# Sequence changes in a nanobody against a DUF7718 domain-containing protein

The target was the DUF7718 domain-containing protein from a Chloroflexota bacterium. Every structure and every change in binding described here was computed by a model; none was measured.

Target sequence: MRHVEFRRLLEDNIALRVEFDSERGRIIHFVAQLECQFDDDETWIAVVRYDTAHGYAHRDTMHPHQREEKTRMTMQDYNEAFTMAVNDIVGRRREYYRRYETWLKK

Starting nanobody, numbered sequentially along the chain: QVQLVESGGGLVQPGGSLRLSCAASGFSISGYWMNWYRQVPGQGLEWVTSILEDGSTYYADSVKGRFTVSRDNPKSTVSLQMNSLKPEDTGVYYCMALGLEPGAEDHWGQGTQVTVSS

Predicted starting complex, target first:
Amino acid sequence: MRHVEFRRLLEDNIALRVEFDSERGRIIHFVAQLECQFDDDETWIAVVRYDTAHGYAHRDTMHPHQREEKTRMTMQDYNEAFTMAVNDIVGRRREYYRRYETWLKK
Amino acid sequence: QVQLVESGGGLVQPGGSLRLSCAASGFSISGYWMNWYRQVPGQGLEWVTSILEDGSTYYADSVKGRFTVSRDNPKSTVSLQMNSLKPEDTGVYYCMALGLEPGAEDHWGQGTQVTVSS
């Protein structure tokens, strides 16, 4: 079994956190999380999280003032789901940042 | 200096084909996920396809069966064969190299325009 875990800055105030275990090239479970800092706060906040915690791949959309929203991913293949999750976070990182920032200021 | 350069975009009629190319310089693509994104005016980036360092390929549902991604690590190039093109495939296509190791950086190309219109 292979374990990978790392955290990497995408921009000064936006980071990608990744964790997965794989066996023979097949992902067993994963986490991909977008973390952001807002204003002068040094706290890193989870904004979007993809994971397999309940035995299927899903996305959690975090909200500062209400419950997180959970959305099940349609694909069954975890390699495909993880690839999509990471690319969604990287490609839409600024959109997710601004959306959460707008929610914070309400 | 690190660079990705896309080419092969253009104007094509619905049902037509195009082949995009992405050439990397200043780094080895062999350890990278190579990705294609597209952007339609007034919308955010949409993921299109990835080819991982081991050659595994993944596609967005909207392009499965029509697009094929490939990589040539010795030549530091990635290609995207686009068949059965539709007007909704119109956009600027970006190549992106994603490193998933600590300290790795992501690299983006400048984009190439694809227009599918009668």

## Tyr58 to Phe with Leu98 to Phe

The starting nanobody was the first current lead. Its Tyr58, in the second binding loop (CDR2), packed on target Asn79, Glu80 and Thr83. Leu98, in the third loop (CDR3), made only slight contact with target Arg8, Val86 and Val90. Both became Phe.

On this prediction, the pair of changes would make binding much weaker, so the lead stayed as it was. The model could not place either new side chain with confidence. Phe98 is bulkier than Leu and may have been hard to fit, though the pair was not separated.

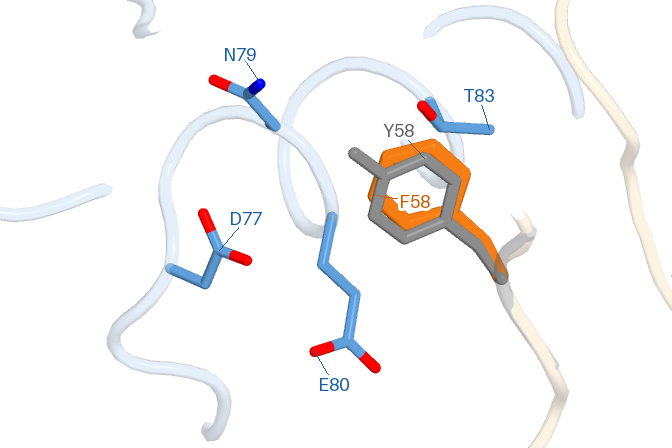
Close-up of Tyr58 to Phe, laid onto the earlier design's pose, with the old side chain in gray, the new one in orange and target residues Asp77, Asn79, Glu80 and Thr83 in blue. Throughout, dashed lines are the polar contacts of just the one model drawn; the text goes by what most predictions agree on, which may be fewer bonds.

## Tyr58 to Phe with Gly99 to Asn

Tyr58 again became Phe, this time alongside a change at Gly99 in CDR3, whose backbone hydrogen-bonded to target Arg8.

What was modelled here was a double mutant, and it appeared to enhance binding to the target. It became the current lead. Phe58 kept the packing on Asn79, Glu80 and Thr83, and the backbone of Asn99 kept the bond to Arg8. Leu100 of the binder also gained packing on target Phe82. Phe probably held its place because it retains the aromatic ring; the benefit cannot be assigned to either change.

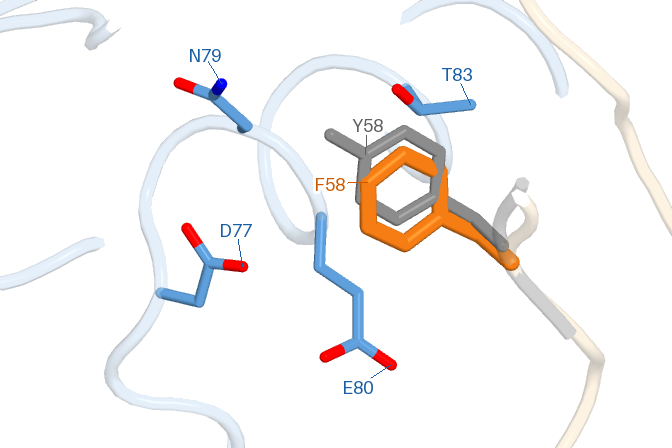
Close-up of Tyr58 to Phe beside target residues Asp77, Asn79, Glu80 and Thr83.

## Ser50 to Asp with Asp106 to Val

Ser50, in CDR2, hydrogen-bonded to target Asn87. Asp106, in CDR3, formed a salt bridge with target Arg8. The mutant carried Asp at 50 and Val at 106.

The verdict on this variant: drop, with much worse predicted binding. The lead was unchanged. Neither new residue had a dependable modelled position. A likely contributor was the loss of negative charge opposite Arg8, since Val cannot form a salt bridge.

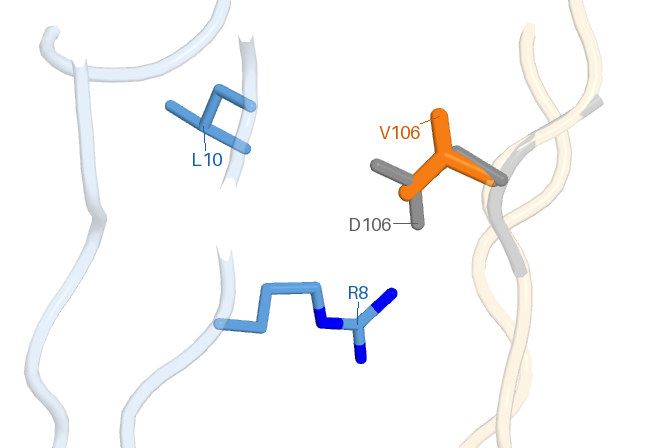
Close-up of Asp106 to Val, laid onto the earlier design's pose, with target residues Arg8 and Leu10.

## Ser50 to Gln with Leu98 to Ala

Here Ser50, still bonded to target Asn87, became Gln, and Leu98, lightly touching target Arg8 and Val86, became Ala.

With both changes in place, predicted binding was far weaker than for the current lead, which was kept. The model gave no trustworthy placement for Gln50 or Ala98. Ala offers less nonpolar surface than Leu, which may have contributed, but Gln50 was altered at the same time.

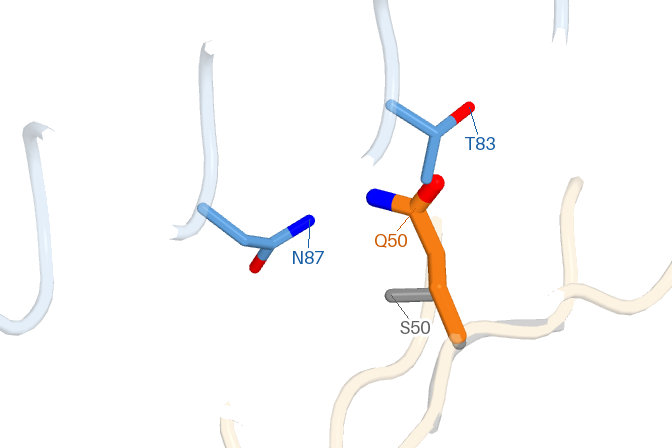
Close-up of Ser50 to Gln, laid onto the earlier design's pose, with target residues Thr83 and Asn87.

## Leu52 to Ile with Phe58 to Pro

Leu52, in CDR2, grazed target Thr83, while the lead's Phe58 packed on Asn79, Glu80 and Thr83. They became Ile and Pro.

Honestly, this mutant looked like a large step backward in the predictions, and the lead stood. Ile52 still only grazed Thr83. Pro58 kept Glu80 and Thr83 but lost Asn79, and the salt bridge from binder Lys64 to target Glu80 disappeared, despite a new hydrogen bond from binder Asp61 to target Thr74. Pro lacks an aromatic ring, which may explain the reduced packing.

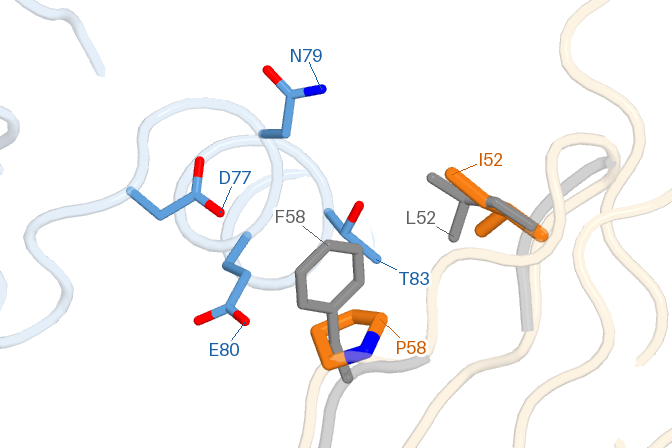
Close-up of Phe58 to Pro and Leu52 to Ile, with target residues Asp77, Asn79, Glu80 and Thr83.

## Leu52 to Lys with Phe58 to Tyr

The same two positions changed again: Leu52, with its faint contact to target Thr83, became Lys, and Phe58 returned to the original Tyr.

The short version: likely better binding, by prediction. This mutant became the current lead. Lys52 both packed on Thr83 and hydrogen-bonded to it, while Tyr58 packed on Asn79, Glu80 and Thr83 as Phe58 had. A backbone-to-backbone hydrogen bond also appeared between binder Leu45 and target Gly91. Lys probably helped by adding a polar group that could bond to Thr83, although the return to Tyr came with it.

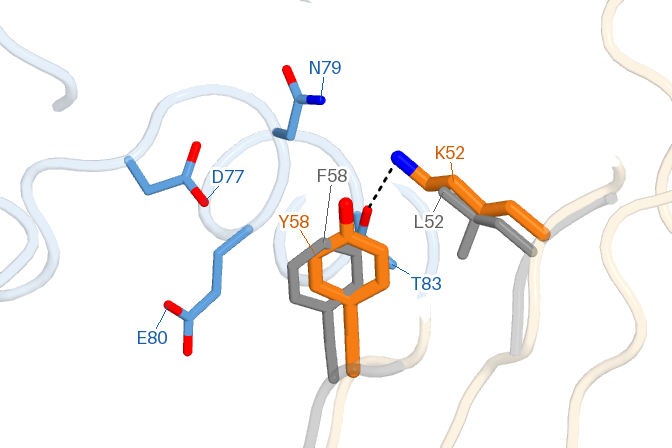
Close-up of Phe58 to Tyr and Leu52 to Lys, with target residues Asp77, Asn79, Glu80 and Thr83.

## Tyr58 to Arg with Asp106 to Ser

Tyr58, packed on target Asn79, Glu80 and Thr83, became Arg. Asp106, in its salt bridge with target Arg8, became Ser.

On this prediction, the double change would make binding much weaker, and the lead was retained. Neither replacement settled into a reliable modelled position. Ser is uncharged and cannot replace the salt bridge to Arg8, a plausible part of the loss.

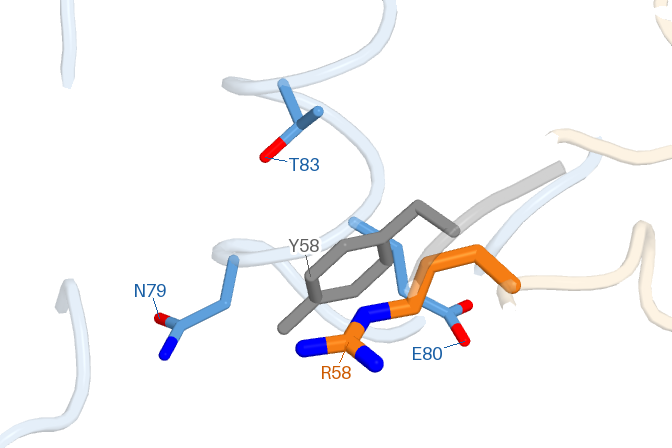
Close-up of Tyr58 to Arg, with target residues Asn79, Glu80 and Thr83.

## Asn35 to Gly with Lys52 to Ala

Asn35, in the first binding loop (CDR1), lightly touched target Asn87. Lys52 packed on target Thr83 and hydrogen-bonded to it. The mutant had Gly at 35 and Ala at 52.

What was modelled in this case appeared to impair binding severely, leaving the lead in place. The positions of both new residues were uncertain. Ala has no polar side-chain group with which to replace the bond from Lys52, so losing that bond may have mattered.

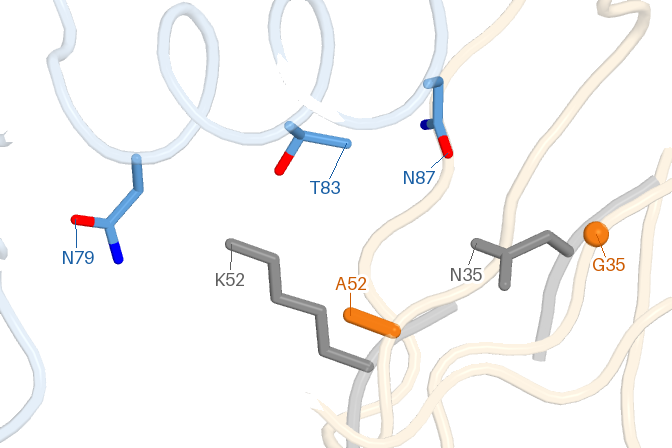
Close-up of Lys52 to Ala and Asn35 to Gly, with target residues Asn79, Thr83 and Asn87.

## Tyr58 to Ile with Leu100 to Phe

Tyr58, with its packing on target Asn79, Glu80 and Thr83, became Ile. Leu100, in CDR3 and packed on target Phe6 and Phe82, became Phe.

The verdict on this variant: drop, with far worse predicted binding. The lead did not change. Ile58 lost Asn79, Phe100 lost Phe82, and neighbouring Pro102 of the binder no longer packed on Phe6. The larger Phe may have suited the space around residue 100 poorly, but the change at 58 could also have contributed.

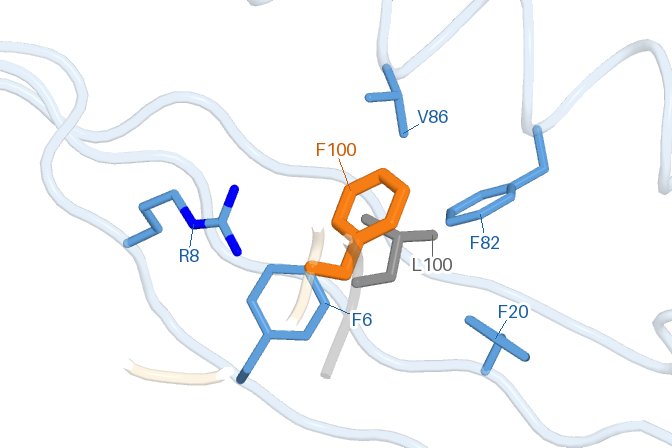
Close-up of Leu100 to Phe, with target residues Phe6, Arg8, Phe20, Phe82 and Val86.

## Tyr58 to Ile with Asn99 to Leu

Ile was tried again in place of Tyr58, which packed on target Asn79, Glu80 and Thr83. Its partner was Asn99 to Leu, at a position whose backbone bonded to target Arg8.

With these changes in place, predicted binding was weaker than for the current lead, which remained. Ile58 again kept Glu80 and Thr83 but not Asn79. Leu99 preserved the backbone bond, but Lys52 lost both contacts with Thr83, and binder Glu101 lost its salt bridge with target Arg2. Ile has no aromatic ring, a possible reason for the poorer packing at 58.

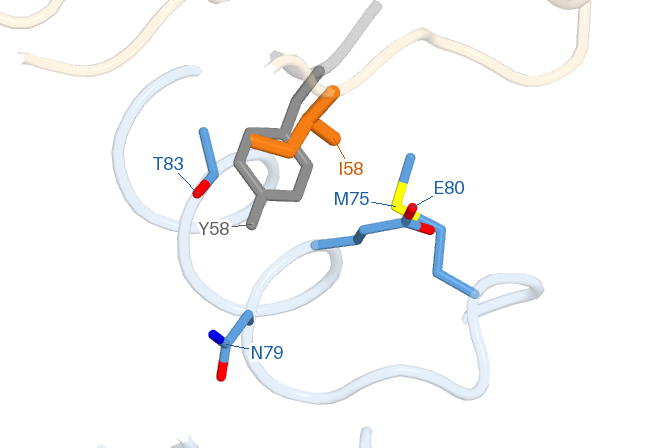
Close-up of Tyr58 to Ile, with target residues Met75, Asn79, Glu80 and Thr83.

## Tyr59 to Arg with Glu101 to Val and Gly103 to Ile

Tyr59 in CDR2 and Gly103 in CDR3 had no steady target contact. Glu101, also in CDR3, formed a salt bridge with target Arg2. They became Arg, Ile and Val, respectively.

Honestly, this mutant looked like an improvement in predicted binding, and it became the current lead. Its contacts do not explain why. Arg59 and Ile103 still had no steady partner, and Val101 only skimmed target Phe6 and Arg8. The bonds from Lys64 to Glu80 and from the Ala104 backbone to Arg8 were also lost.

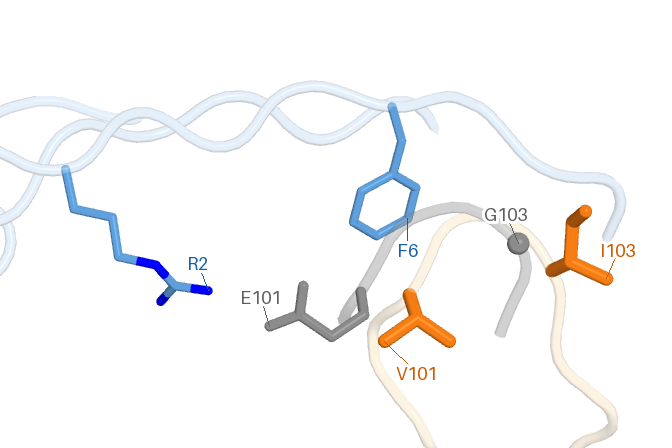
Close-up of Glu101 to Val and Gly103 to Ile, with target residues Arg2 and Phe6.

## Tyr58 to Gly with Leu100 to Pro

Tyr58, packed on target Asn79, Glu80 and Thr83, became Gly, and Leu100, packed on target Phe6 and Phe82, became Pro.

The short version: likely much worse binding, by prediction, with the lead unchanged. Neither new residue could be placed with assurance. Gly has no side chain to replace the packing of Tyr58, which probably contributed.

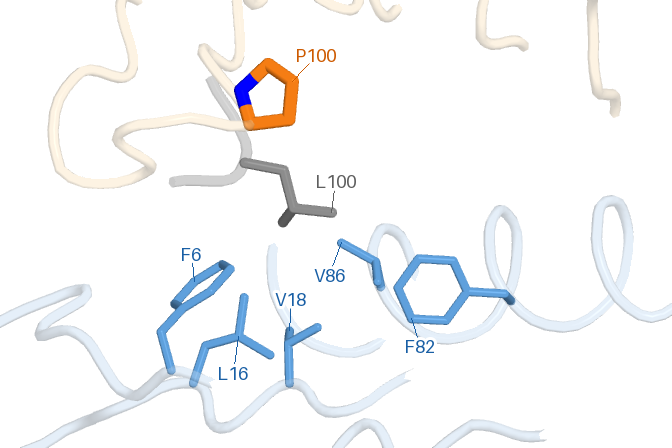
Close-up of Leu100 to Pro, laid onto the earlier design's pose, with target residues Phe6, Leu16, Val18, Phe82 and Val86.

## Leu98 to Tyr with Leu100 to Tyr and Val101 to Leu

Three CDR3 residues changed. Leu98 lightly touched target Arg8 and Val86, Leu100 packed on Phe6 and Phe82, and Val101 brushed Phe6 and Arg8. The first two became Tyr and the third Leu.

On this prediction, the triple change would make binding much weaker, so the lead stood. None of the new side chains had a confident position. Tyr is larger and more polar than Leu, which may not suit the nonpolar surroundings, though the three effects remain entangled.

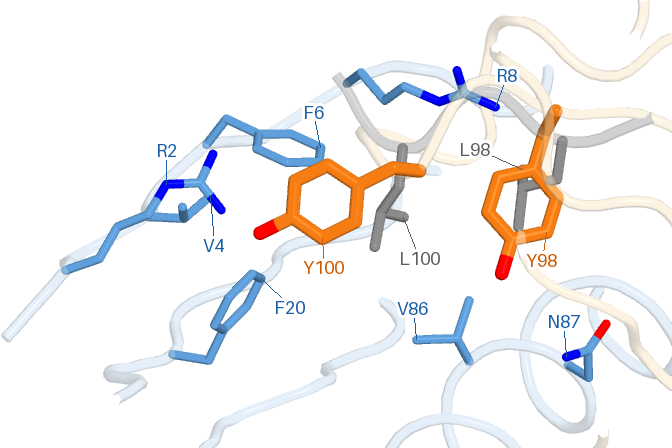
Close-up of Leu100 to Tyr and Leu98 to Tyr, with the mutant laid onto the earlier design's pose near target residues Phe6, Arg8 and Val86.

## Val101 to Glu with Pro102 to Gly

Val101, barely in contact with target Phe6 and Arg8, returned to the original Glu. Its neighbour Pro102, packed on Phe6, became Gly.

What was modelled here appeared to leave binding about the same, and the existing lead was kept. Glu101 regained the salt bridge with target Arg2 and packed on Val4 and Phe6, while Gly102 had no steady contact. The charge pairing may have offset the lost packing, but the two effects were not isolated.

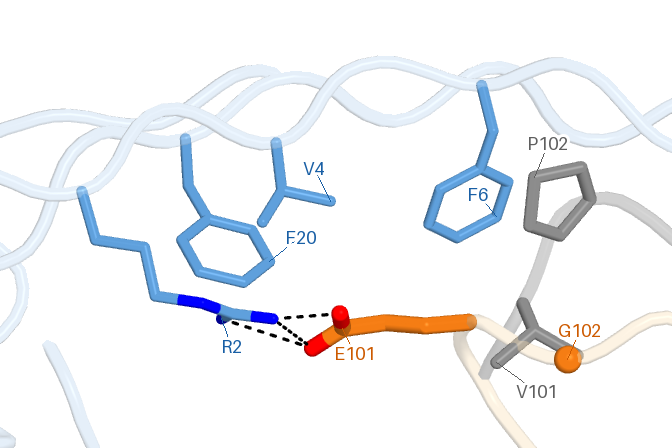
Close-up of Val101 to Glu and Pro102 to Gly, with target residues Arg2, Val4, Phe6 and Phe20.

## Lys52 to Ile with Ser56 to Ile and Asn99 to Gly

Lys52 packed on target Thr83 and bonded to it; Ser56, also in CDR2, had no steady contact; the Asn99 backbone bonded to target Arg8. The mutant carried Ile, Ile and Gly.

The verdict on this variant: drop, with much worse predicted binding. The lead was retained. Ile52 only brushed Asn79, as expected for a side chain that cannot hydrogen-bond to Thr83. Gly99 kept its backbone bond, and new bonds reached Arg2 and Arg8. However, Trp33 lost Val86, and the backbone bonds from Gly44 to Glu95 and from Leu45 to Gly91 vanished.

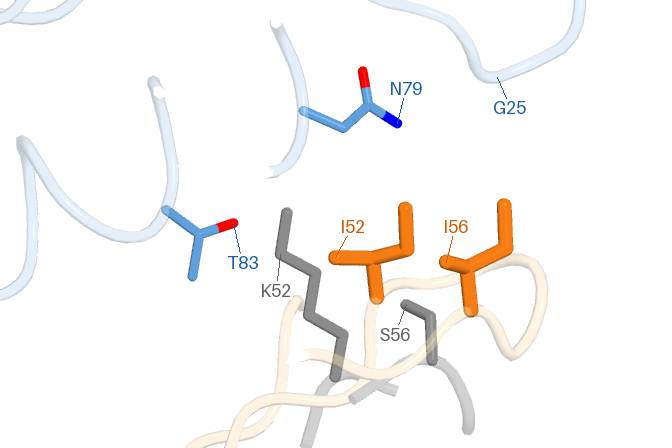
Close-up of Lys52 to Ile and Ser56 to Ile, with target residues Gly25, Asn79 and Thr83.

## Lys52 to Arg with Tyr58 to Arg and Leu100 to Met

Lys52, bonded to and packed on target Thr83, became Arg. Tyr58, packed on Asn79, Glu80 and Thr83, also became Arg, and Leu100, packed on Phe6 and Phe82, became Met.

With all three in place, predicted binding was far weaker than for the current lead, which did not change. No new residue had a firm modelled position. Arg58 lacks the aromatic ring of Tyr, a possible contributor among three.

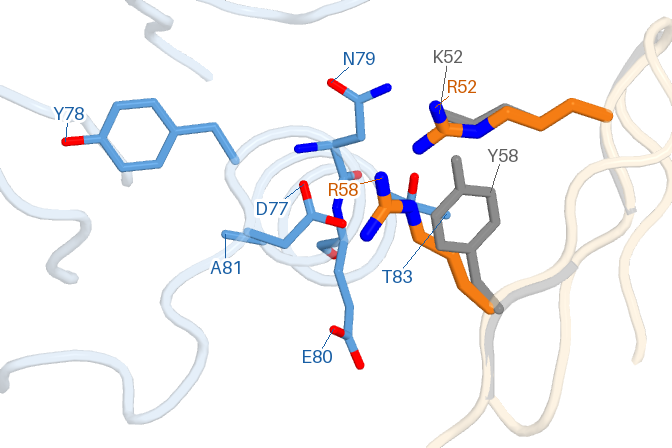
Close-up of Tyr58 to Arg and Lys52 to Arg, laid onto the earlier design's pose, with target residues Asn79, Glu80 and Thr83.

## Asn35 to Val with Tyr58 to Gln and Leu100 to Ile

Asn35 lightly touched target Asn87, Tyr58 packed on Asn79, Glu80 and Thr83, and Leu100 packed on Phe6 and Phe82. They became Val, Gln and Ile.

Honestly, this mutant looked like a large step backward in predicted binding, and the lead remained. All three placements were unreliable. Gln is polar but not aromatic, so it may have been a poor substitute for Tyr58.

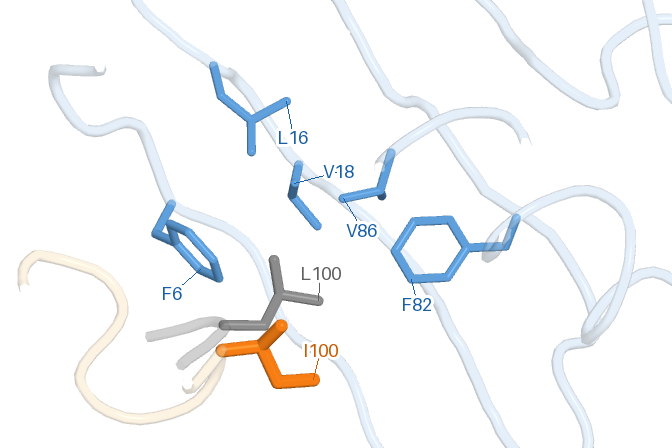
Close-up of Leu100 to Ile, laid onto the earlier design's pose, with target residues Phe6, Leu16, Val18, Phe82 and Val86.

## Tyr58 to Trp with Pro102 to Ala

Tyr58, packed on target Asn79, Glu80 and Thr83, became Trp, and Pro102, packed on Phe6, became Ala.

The short version: likely much worse binding, by prediction, so the lead was kept. The model was unsure where either new residue sat. Trp is aromatic but larger than Tyr, and its size may have been the difficulty.

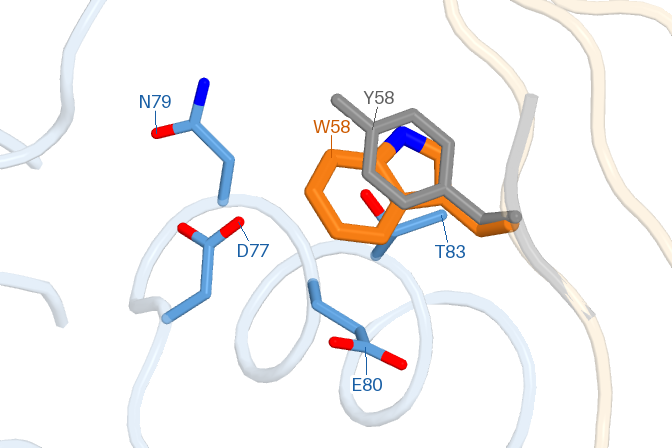
Close-up of Tyr58 to Trp, laid onto the earlier design's pose, with target residues Asp77, Asn79, Glu80 and Thr83.

## Ser50 to Gln with Leu98 to Phe

Ser50, hydrogen-bonded to target Asn87, became Gln, and Leu98, lightly touching Arg8 and Val86, became Phe.

On this prediction, the double change would make binding much weaker, and the lead was unchanged. Gln50 packed on Thr83 in place of the bond to Asn87. Phe98 packed on Arg8 and Val86, but Trp33 lost its packing on Thr83 and Val86. The larger side chains may have displaced Trp33.

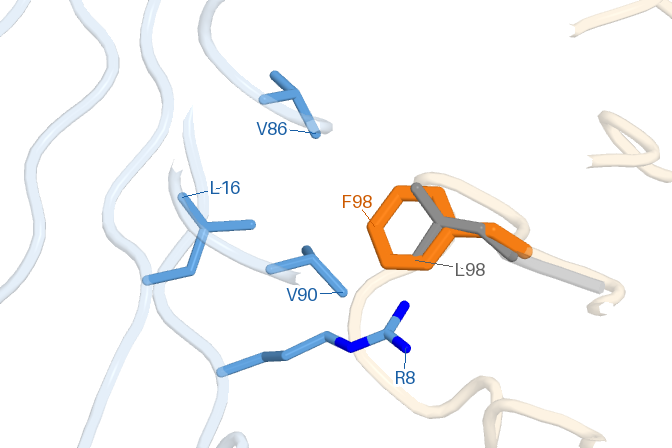
Close-up of Leu98 to Phe, with target residues Arg8, Leu16, Val86 and Val90.

## The overall best design

The best design was the mutant that introduced Arg59, Val101 and Ile103. It also carried Lys52 and Asn99 from earlier leads, and its predicted binding was far better than that of the starting nanobody.

Final nanobody: QVQLVESGGGLVQPGGSLRLSCAASGFSISGYWMNWYRQVPGQGLEWVTSIKEDGSTYRADSVKGRFTVSRDNPKSTVSLQMNSLKPEDTGVYYCMALNLVPIAEDHWGQGTQVTVSS

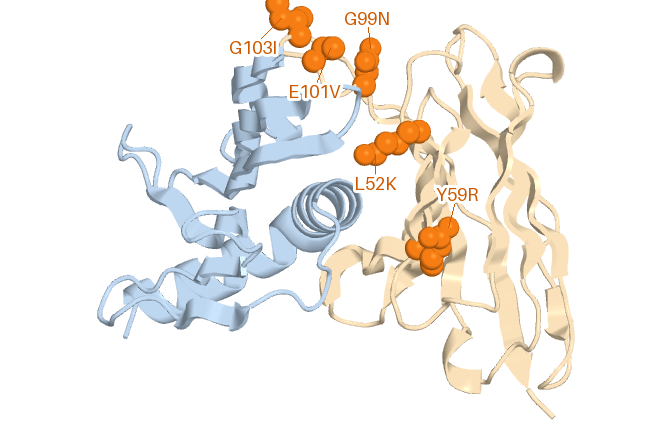
The whole final complex, with the target in pale blue, the binder in pale orange and the side chains that differ from the start as orange spheres.

## What this target wants from a binder

Because every mutant combined changes, these lessons describe what the predictions favor, not proven effects of single residues.

At position 58, they favor Tyr or Phe, an aromatic side chain against target Asn79, Glu80 and Thr83. Ile, Pro, Gly, Arg, Gln and Trp appeared only in weaker combinations, and Phe itself failed once beside Phe98. At position 52, Lys is favored for its bond to Thr83; Ile, Ala and Arg fared worse in company.

In CDR3, Leu100 suits the nonpolar surface of Phe6 and Phe82, and no substitute there matched it. Leu98 is also best kept, since mutants with Phe, Ala or Tyr all lost ground. Asp106 offers a negative charge to Arg8, which Val and Ser cannot.

Small, polar Ser50 is favored beside Asn87, over Asp or Gln, and Asn35 over Gly or Val. Position 99 bonds to Arg8 through its backbone, so its side chain is harder to judge, though Asn is in the best design. Position 101 tolerated Val or Glu in different settings, and the value of Pro102 remains unclear. Trp33, Tyr37 and Trp47 contact the central Thr83 and Asn87 region and were never varied, so keeping them is the cautious choice.

The patterns to avoid are losing the aromatic ring at 58, removing the negative charge at 106, and enlarging the side chains at 98 or 100.